Editing a minibinder against a Nocardia DUF3558 domain-containing protein

The target is a DUF3558 domain-containing protein from Nocardia: MRDQDREEPVMKLVRGRYLLAIGAVVLVAGCGGSTDGEAQPVGTVEATSSAGSTSTTEGSIPENVPTGFDPCADIPQDVLDSEGLHSRSNSDSEGANGIEWRGCGWVQSDGYAPSIRVTNITVDMVRENKGRVVRDEYTIDGREAIASNTDDEKDPRSVCTLHVAMKGGSLEFLLDNPSSNRKTGHLDTCQLARTLAEKVVPLIPPDA

The starting minibinder is: DDDEEEEKRIKEFMAKLEEIKKVFDANGQTEEGYKEIEALFKEAEKLFPGSDSDNYKHFRVDYYEVKGKYFFLKSL

Backbone model:
Amino acid sequence: MRDQDREEPVMKLVRGRYLLAIGAVVLVAGCGGSTDGEAQPVGTVEATSSAGSTSTTEGSIPENVPTGFDPCADIPQDVLDSEGLHSRSNSDSEGANGIEWRGCGWVQSDGYAPSIRVTNITVDMVRENKGRVVRDEYTIDGREAIASNTDDEKDPRSVCTLHVAMKGGSLEFLLDNPSSNRKTGHLDTCQLARTLAEKVVPLIPPDA
Amino acid sequence: DDDEEEEKRIKEFMAKLEEIKKVFDANGQTEEGYKEIEALFKEAEKLFPGSDSDNYKHFRVDYYEVKGKYFFLKSL
Repeated sequence: MRDQDREEPVMKLVRGRYLLAIGAVVLVAGCGGSTDGEAQPVGTVEATSSAGSTSTTEGSIPENVPTGFDPCADIPQDVLDSEGLHSRSNSDSEGANGIEWRGCGWVQSDGYAPSIRVTNITVDMVRENKGRVVRDEYTIDGREAIASNTDDEKDPRSVCTLHVAMKGGSLEFLLDNPSSNRKTGHLDTCQLARTLAEKVVPLIPPDA
Repeated sequence: DDDEEEEKRIKEFMAKLEEIKKVFDANGQTEEGYKEIEALFKEAEKLFPGSDSDNYKHFRVDYYEVKGKYFFLKSL
């Protein structure tokens, strides 16, 4: 029953994400918290799996999310500070067909809030998905990047999803920036996403 | 008085956030669920426009993550 922990109340871990605004009673323990985990439960050791398994074909979804870059751990504090990002919280999620997202979210005081996650959704899958409208395409640090909104979005300046290519999928930046934000609400959110990605994407190892 | 009115409004906003969390936990993965969450966000914004609450901002990102997942998966 814990398999869908992303949406689970709490637990995780997420804990961290939910311990504040709501009567702390519950989650103060954010943590099990502490660092547990992240401290990488030697899990890293299993990373020796032979990467590179040959995927075959016809647009099949990559079997695993990209490895080699952990948005929760590998973004230096000075990069986060340069965008005023704080209050990190886990944003892992799973969907149908083996699609996964792993990463974190942050907030900027008076400004936008991003999540940055690796996913096994590729840039080509985004371009071909009929539920999305492409807003822009460009290259960051040699990697293909595609910005989009869901096709029902009526205020495309206030939210943006940017996927930047990685081996085995993409790095996804989702930014929420309602016009009521005092600091960034007048700005185009896809441009905010590009600016953030230009700072983060060079941190990705070249073979990831 | 102003302090008292503001405290009441903040309490209502926080209760709305708790309601949003409950819908996420119960039904956030369905079209009906995320649309209910969208309506709750509109109410929360009326109570506290431009709230800088970390929880509010994280919940808004959660909503767009679920919405993006739904729109992507339904079109696969």

All structures and effects on binding described here are computed predictions, not measurements.

The first step puts aspartate in place of Met14 and asparagine in place of Gly68 in the binder, and is expected to enhance affinity. Position 14, in helix 1, has no lasting contact with the target either way. In helix 3, Gly68 only grazes the target's Arg132 and Thr150, whereas asparagine rests against Arg132 and hydrogen bonds to Thr161. The pose adjusts, bringing binder Glu65 against target Leu174. Filling a polar gap is the likelier explanation, though the edits are not tested apart. Both enter the current lead.

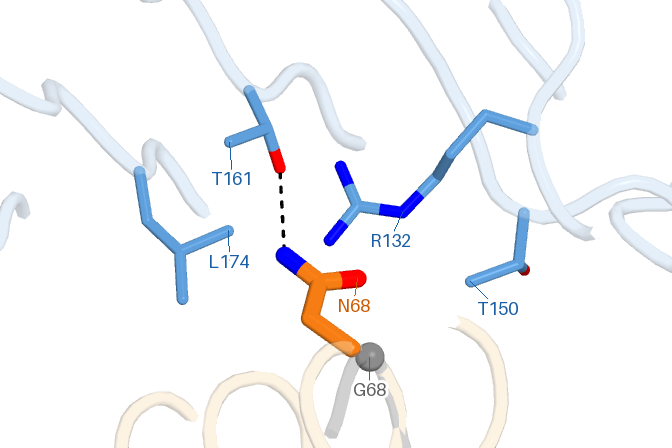
Asparagine (orange) in place of binder Gly68 (gray), with target Arg132, Thr150, Thr161 and Leu174 in blue. Throughout, dashed lines are the polar contacts of just the one model drawn; some don't hold up in repeat predictions, and the text doesn't count them.

Next come asparagine in place of Asp25 and lysine in place of Phe71, which are expected to reduce affinity. In helix 1, position 25 trades packing against target Arg17 for a glancing contact with Tyr18. In helix 3, the lysine retains the ring's contact with target Thr150 but exchanges packing against Asp152 for a salt bridge to Asp151. The new charge pair may not repay the lost packing, and neither edit is kept.

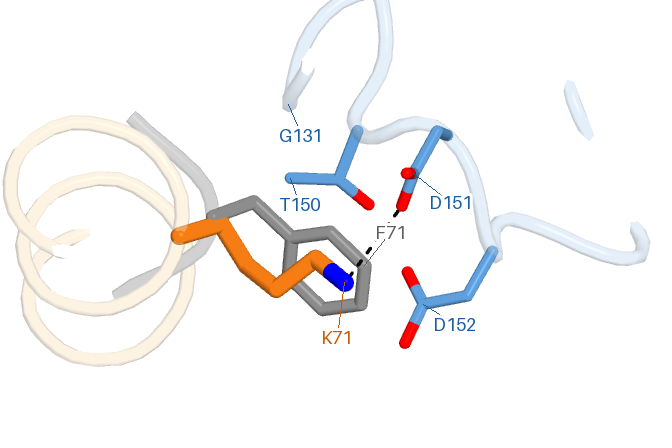
Lysine in place of binder Phe71, with target Gly131, Thr150, Asp151 and Asp152.

Arginine in place of Glu65, with tyrosine in place of Phe71, is expected to reduce affinity sharply. From helix 3, Glu65 hydrogen bonds to target Ser91 and Ser115 and forms a salt bridge with Arg117. Arginine loses these bonds and sets a positive charge beside target Arg15 and Arg117. The tyrosine preserves the ring's packing and adds a hydrogen bond to target Asp152, so charge reversal is the main suspect. The current lead stands.

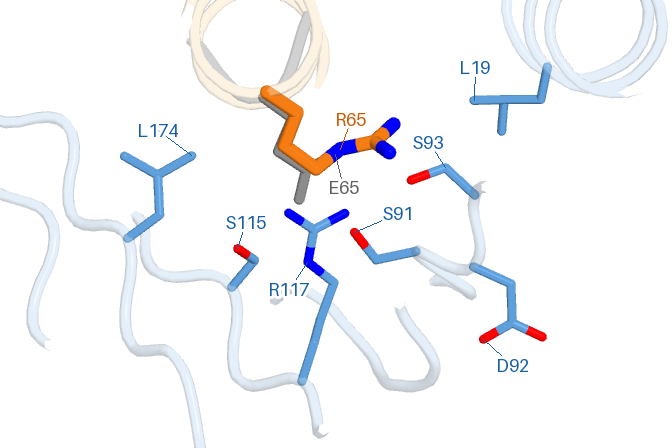
Arginine in place of binder Glu65, with target residues including Ser91, Ser115, Arg117 and Leu174.

With proline in place of Asp52 and arginine in place of Phe72, a large reduction in affinity is expected. Asp52, in the loop before helix 3, lies against target Ser109 and Asp110 and bonds to the latter's backbone; proline holds none of this. Phe72, in helix 3, sits on a largely hydrophobic target patch of Ile99, Ile121, Met125 and Asn129, which arginine abandons for Gly131 and a salt bridge with Asp151. Either loss could matter, and both edits are dropped.

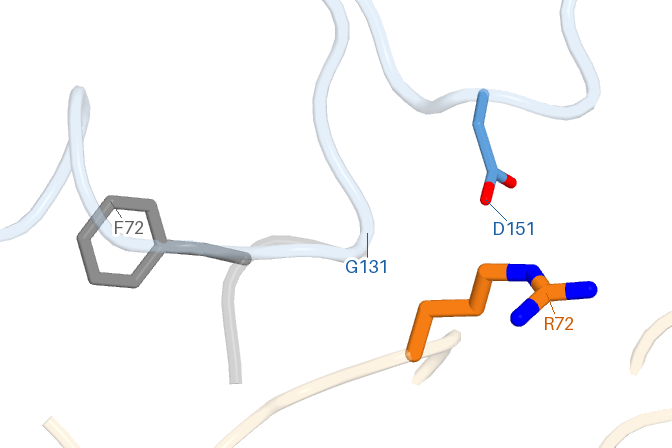
Arginine in place of binder Phe72, with target Gly131 and Asp151 and the old binder overlaid on the new pose.

Aspartate in place of Glu65 and arginine in place of Lys67 are expected to reduce affinity greatly, although both conserve charge. Arg67 keeps the lysine's salt bridges from helix 3 to target Asp152 and Glu153. Asp65 still pairs with target Arg117, but loses the serine hydrogen bonds and Leu174 packing, and lies near the like-charged Glu172. This suggests that reach matters at position 65 as well as charge. The current lead is unchanged.

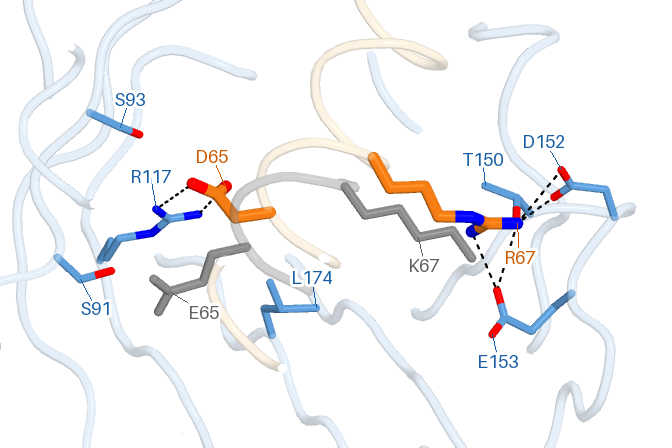
Aspartate in place of binder Glu65 and arginine in place of Lys67, with target residues including Ser91, Arg117, Asp152 and Glu153.

The next step, glutamate in place of Leu47 and serine in place of Phe71, is expected to enhance affinity. Position 47, in helix 2, makes no persistent target contact before or after. Ser71 gives up the ring's packing against target Asp152, stays against Thr150 and hydrogen bonds to the Gly131 backbone. As the binder resettles, its Leu73 reaches target Ile99. These contacts may explain the gain, but an indirect contribution from Glu47 remains possible. Both edits join the current lead.

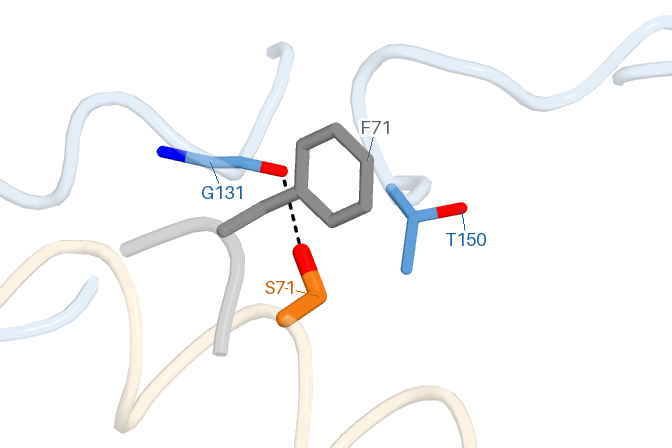
Serine in place of binder Phe71, with target Gly131 and Thr150 and the old binder overlaid on the new pose.

Lysine in place of Arg9 and tyrosine in place of Ser71 are expected to leave affinity about the same. Position 9, in helix 1, stays off the interface. Tyrosine swaps the bond to target Gly131 for packing and a hydrogen bond with Asp152, while binder Leu73 slips off target Ile99. Small size therefore seems inessential at position 71, where either hydroxyl finds a partner. The current lead keeps Arg9 and Ser71.

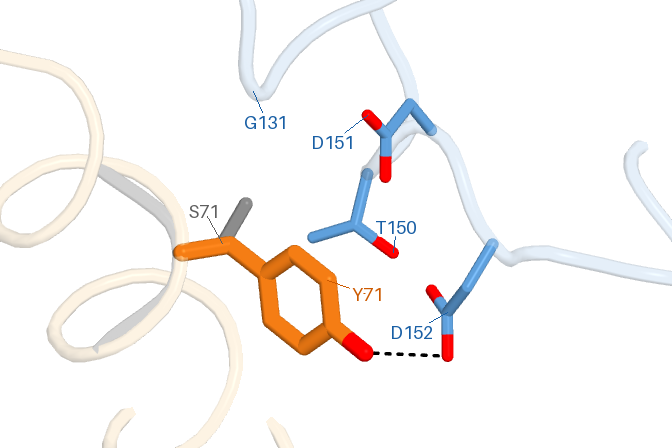
Tyrosine in place of binder Ser71, with target Gly131, Thr150, Asp151 and Asp152 and the old binder overlaid on the new pose.

From isoleucine in place of Asp2 and leucine in place of Glu5, little change in affinity is expected. Both sit at the start of helix 1, where neither the acidic nor the hydrophobic side chains engage the target. The contact between binder Leu73 and target Ile99 disappears again, suggesting that it is dispensable. Neither edit is retained.

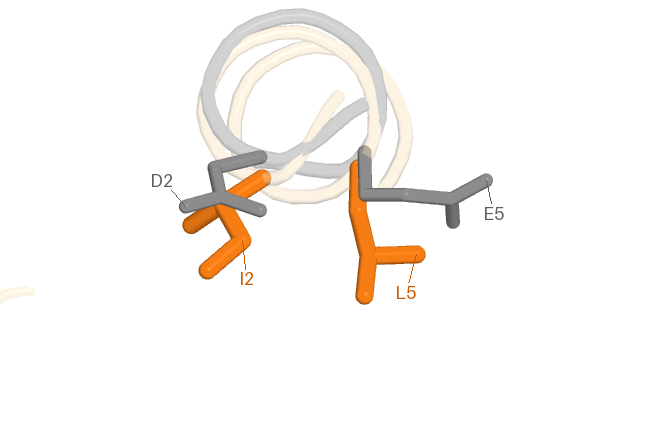
Isoleucine in place of binder Asp2 and leucine in place of Glu5, with the old binder overlaid on the new pose and no target residue near enough to draw.

Glutamate in place of Gln29 and asparagine in place of Ser75 are expected to have little effect on affinity. Loop residue 29 keeps its hydrogen bond to the target's Ala96 backbone but lets go of Glu94 and Gly95. At the end of helix 3, Asn75 replaces serine's bond to target Gly131 with packing against Lys130 and Gly131, and bonds through its own backbone to Asn129. Gains and losses may cancel, and the current lead stays as it is.

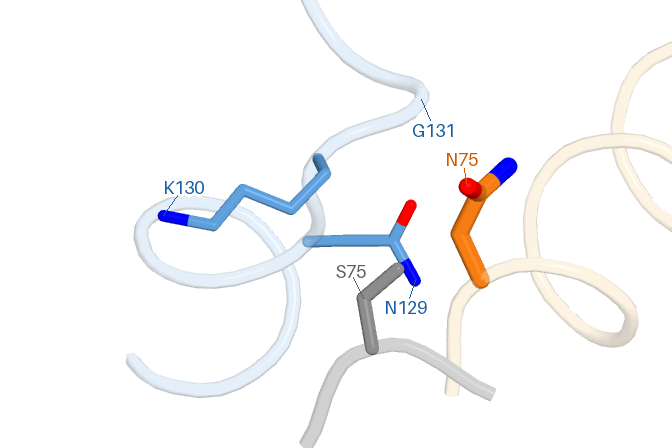
Asparagine in place of binder Ser75, with target Asn129, Lys130 and Gly131.

Putting asparagine in place of Asp52 and isoleucine in place of Phe72 is expected to reduce affinity substantially. Asn52 removes a like-charge pairing and hydrogen bonds to target Asp110, but loses the aspartate's packing and its bond to the backbone there. Ile72 retains its backbone bond to target Asn129 yet packs only against Ile121. A smaller, branched hydrophobe probably cannot cover this patch as the ring does. Both edits are discarded.

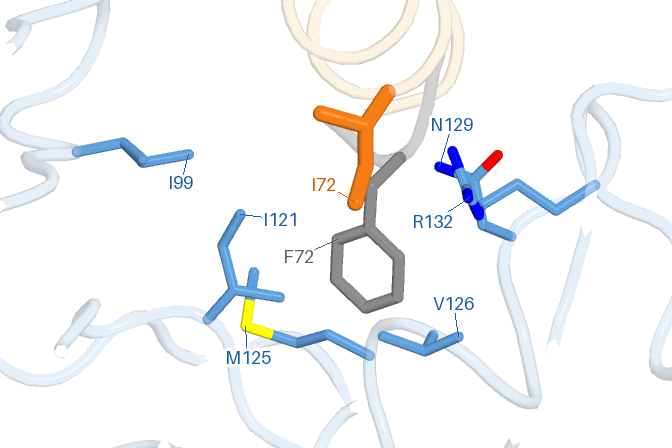
Isoleucine in place of binder Phe72, with target residues including Ile99, Ile121, Met125 and Asn129.

Alanine in place of Glu12 and aspartate in place of Glu47 are expected to reduce affinity markedly. Neither position, in helices 1 and 2 respectively, has a stable target contact before or after. The pose moves, separating binder Gln29, Asp54 and His58 from target Ala96, Ser87 and Ser89 respectively, but the contacts do not explain why. Aspartate's lower helix propensity is one possibility. The current lead remains.

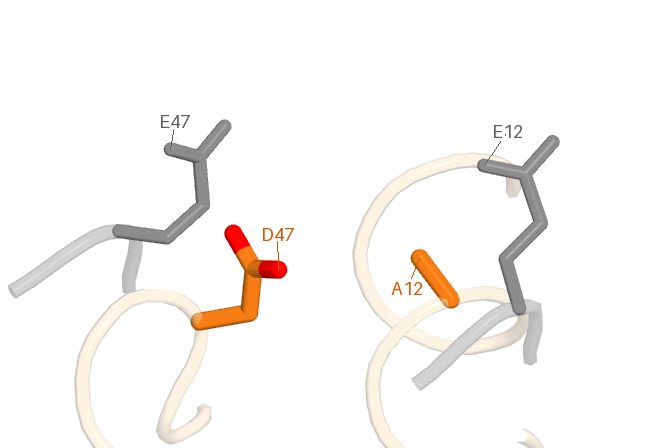
Aspartate in place of binder Glu47 and alanine in place of Glu12, with the old binder overlaid on the new pose and no target residue near enough to draw.

Methionine in place of Lys16 and glutamine in place of Leu73 follow, and the pair is expected to reduce affinity steeply. Position 16, in helix 1, remains outside the interface. In helix 3, Leu73 covers target Gly95, Ala96 and Ile99, while glutamine engages only Ala96, through packing and a bond to its backbone. This surface seems to prefer a nonpolar partner, and new hydrogen bonds from binder Glu45 and Gly50 to target Ser180 apparently do not compensate. Neither edit goes forward.

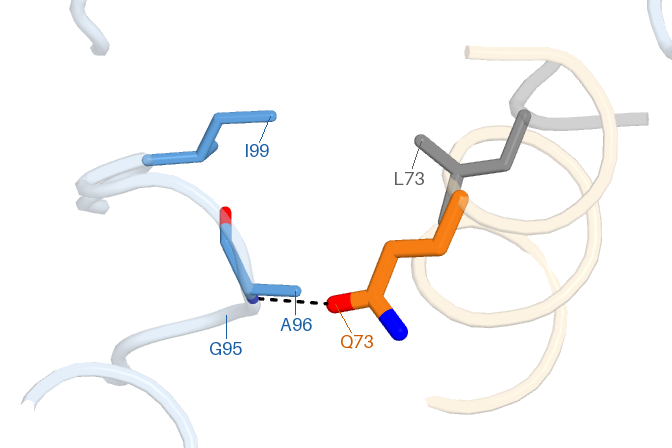
Glutamine in place of binder Leu73, with target Gly95, Ala96 and Ile99.

A step with isoleucine in place of Glu5 and leucine in place of Asp52 is expected to reduce affinity greatly. Position 5 still lacks a target partner, and Leu52 loses the aspartate's hold on target Ser109 and Asp110. Nearby, binder Asp54 and His58 also shed contacts. Since position 5 tolerates a hydrophobic residue in an earlier step, the loop edit is the more plausible cause. Both are set aside.

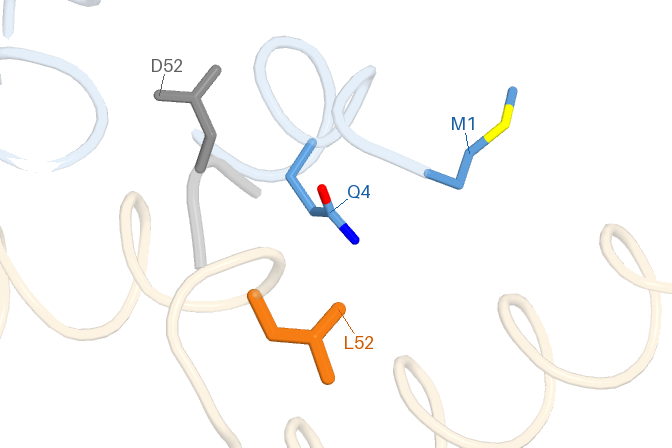
Leucine in place of binder Asp52, with target Met1 and Gln4 and the old binder overlaid on the new pose.

With tyrosine in place of both Asp2 and Phe72, affinity is expected to be much reduced. Position 2 stays clear of the target. Tyr72 still touches target Ile121 and Asn129, but exchanges Ile99 and Met125 for Val126 and Arg132 and loses its backbone hydrogen bond. Binder Ser71 changes partners too. The added hydroxyl may fit the hydrophobic patch poorly and displace the ring. The current lead takes neither edit.

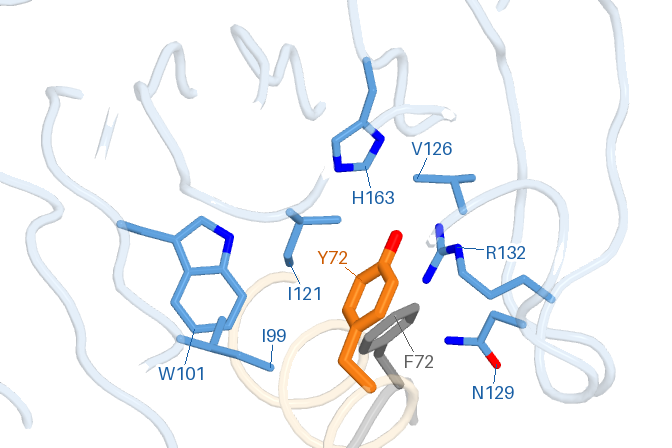
Tyrosine in place of binder Phe72, with target residues including Ile99, Ile121, Val126, Asn129 and Arg132.

Phenylalanine in place of Lys57 and glutamine in place of Ser75 are expected to reduce affinity sharply. Early in helix 3, Lys57 lies along target Val107 and hydrogen bonds to the backbone of Gln108 and Gly111. The ring packs against target Val107 and Asn181 but cannot donate those bonds. Gln75 leaves target Gly131 for Met125 and Asn129, and binder Asp52 loses its bond to target Asp110. Losing the lysine's amino group is a plausible cause, though Gln75 may contribute. Neither edit is kept.

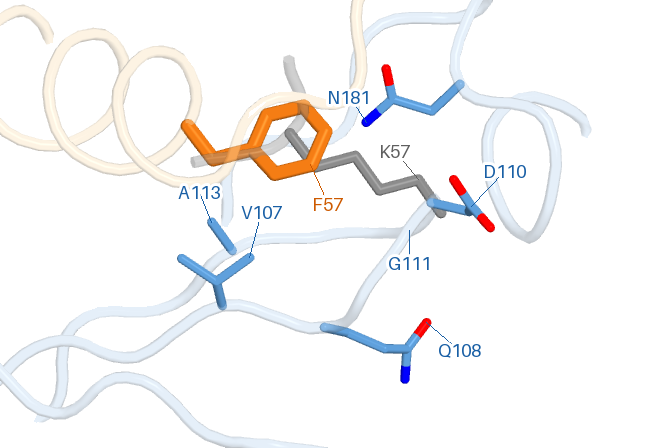
Phenylalanine in place of binder Lys57, with target residues including Val107, Gln108, Gly111 and Asn181 and the old binder overlaid on the new pose.

The best design overall carries Asp14, Glu47, Asn68 and Ser71, and has a confidently modelled interface and much higher predicted affinity than the start: DDDEEEEKRIKEFDAKLEEIKKVFDANGQTEEGYKEIEALFKEAEKEFPGSDSDNYKHFRVDYYEVKNKYSFLKSL

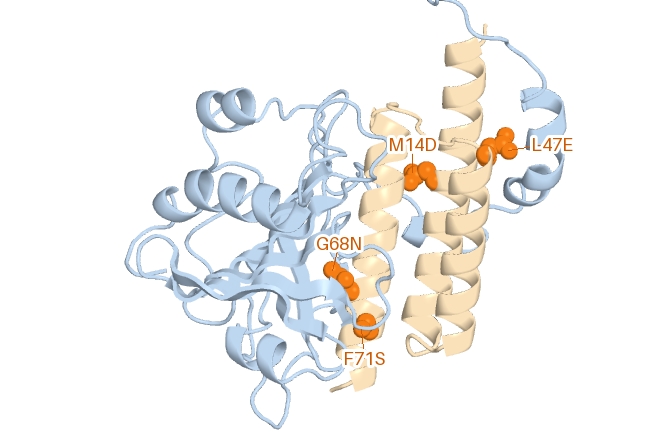
The final complex, with the target pale blue, the binder pale orange and the side chains that differ from the start as orange spheres.

Against this target, the predictions favor an interface carried by binder helix 3 and the loop before it. On the binder, they favor aspartate at 52 and lysine at 57 to hold the backbone of the target's Gln108 to Gly111 loop, glutamate at 65 to reach target Arg117 and the nearby serines, and phenylalanine at 72 with leucine at 73 to cover the nonpolar surface around target Ile99. Hydrogen-bonding side chains appear to suit positions 68 and 71, with asparagine at the former and serine or tyrosine at the latter. Binder Lys67 pairs with target Asp152 and Glu153, while binder Asp54, His58, Arg60, Val61 and Tyr64 also line the interface but go untested.

The predictions disfavor reversing or shortening the binder's Glu65, replacing Asp52 or Lys57, making Leu73 polar, putting lysine at 71, or exchanging Phe72 even for a close relative. Because the edits come in pairs, each preference is an inference. The start of helix 1 looks tolerant, but edits away from the interface can still carry a large predicted cost, and a new salt bridge appears to be a poor trade for established packing.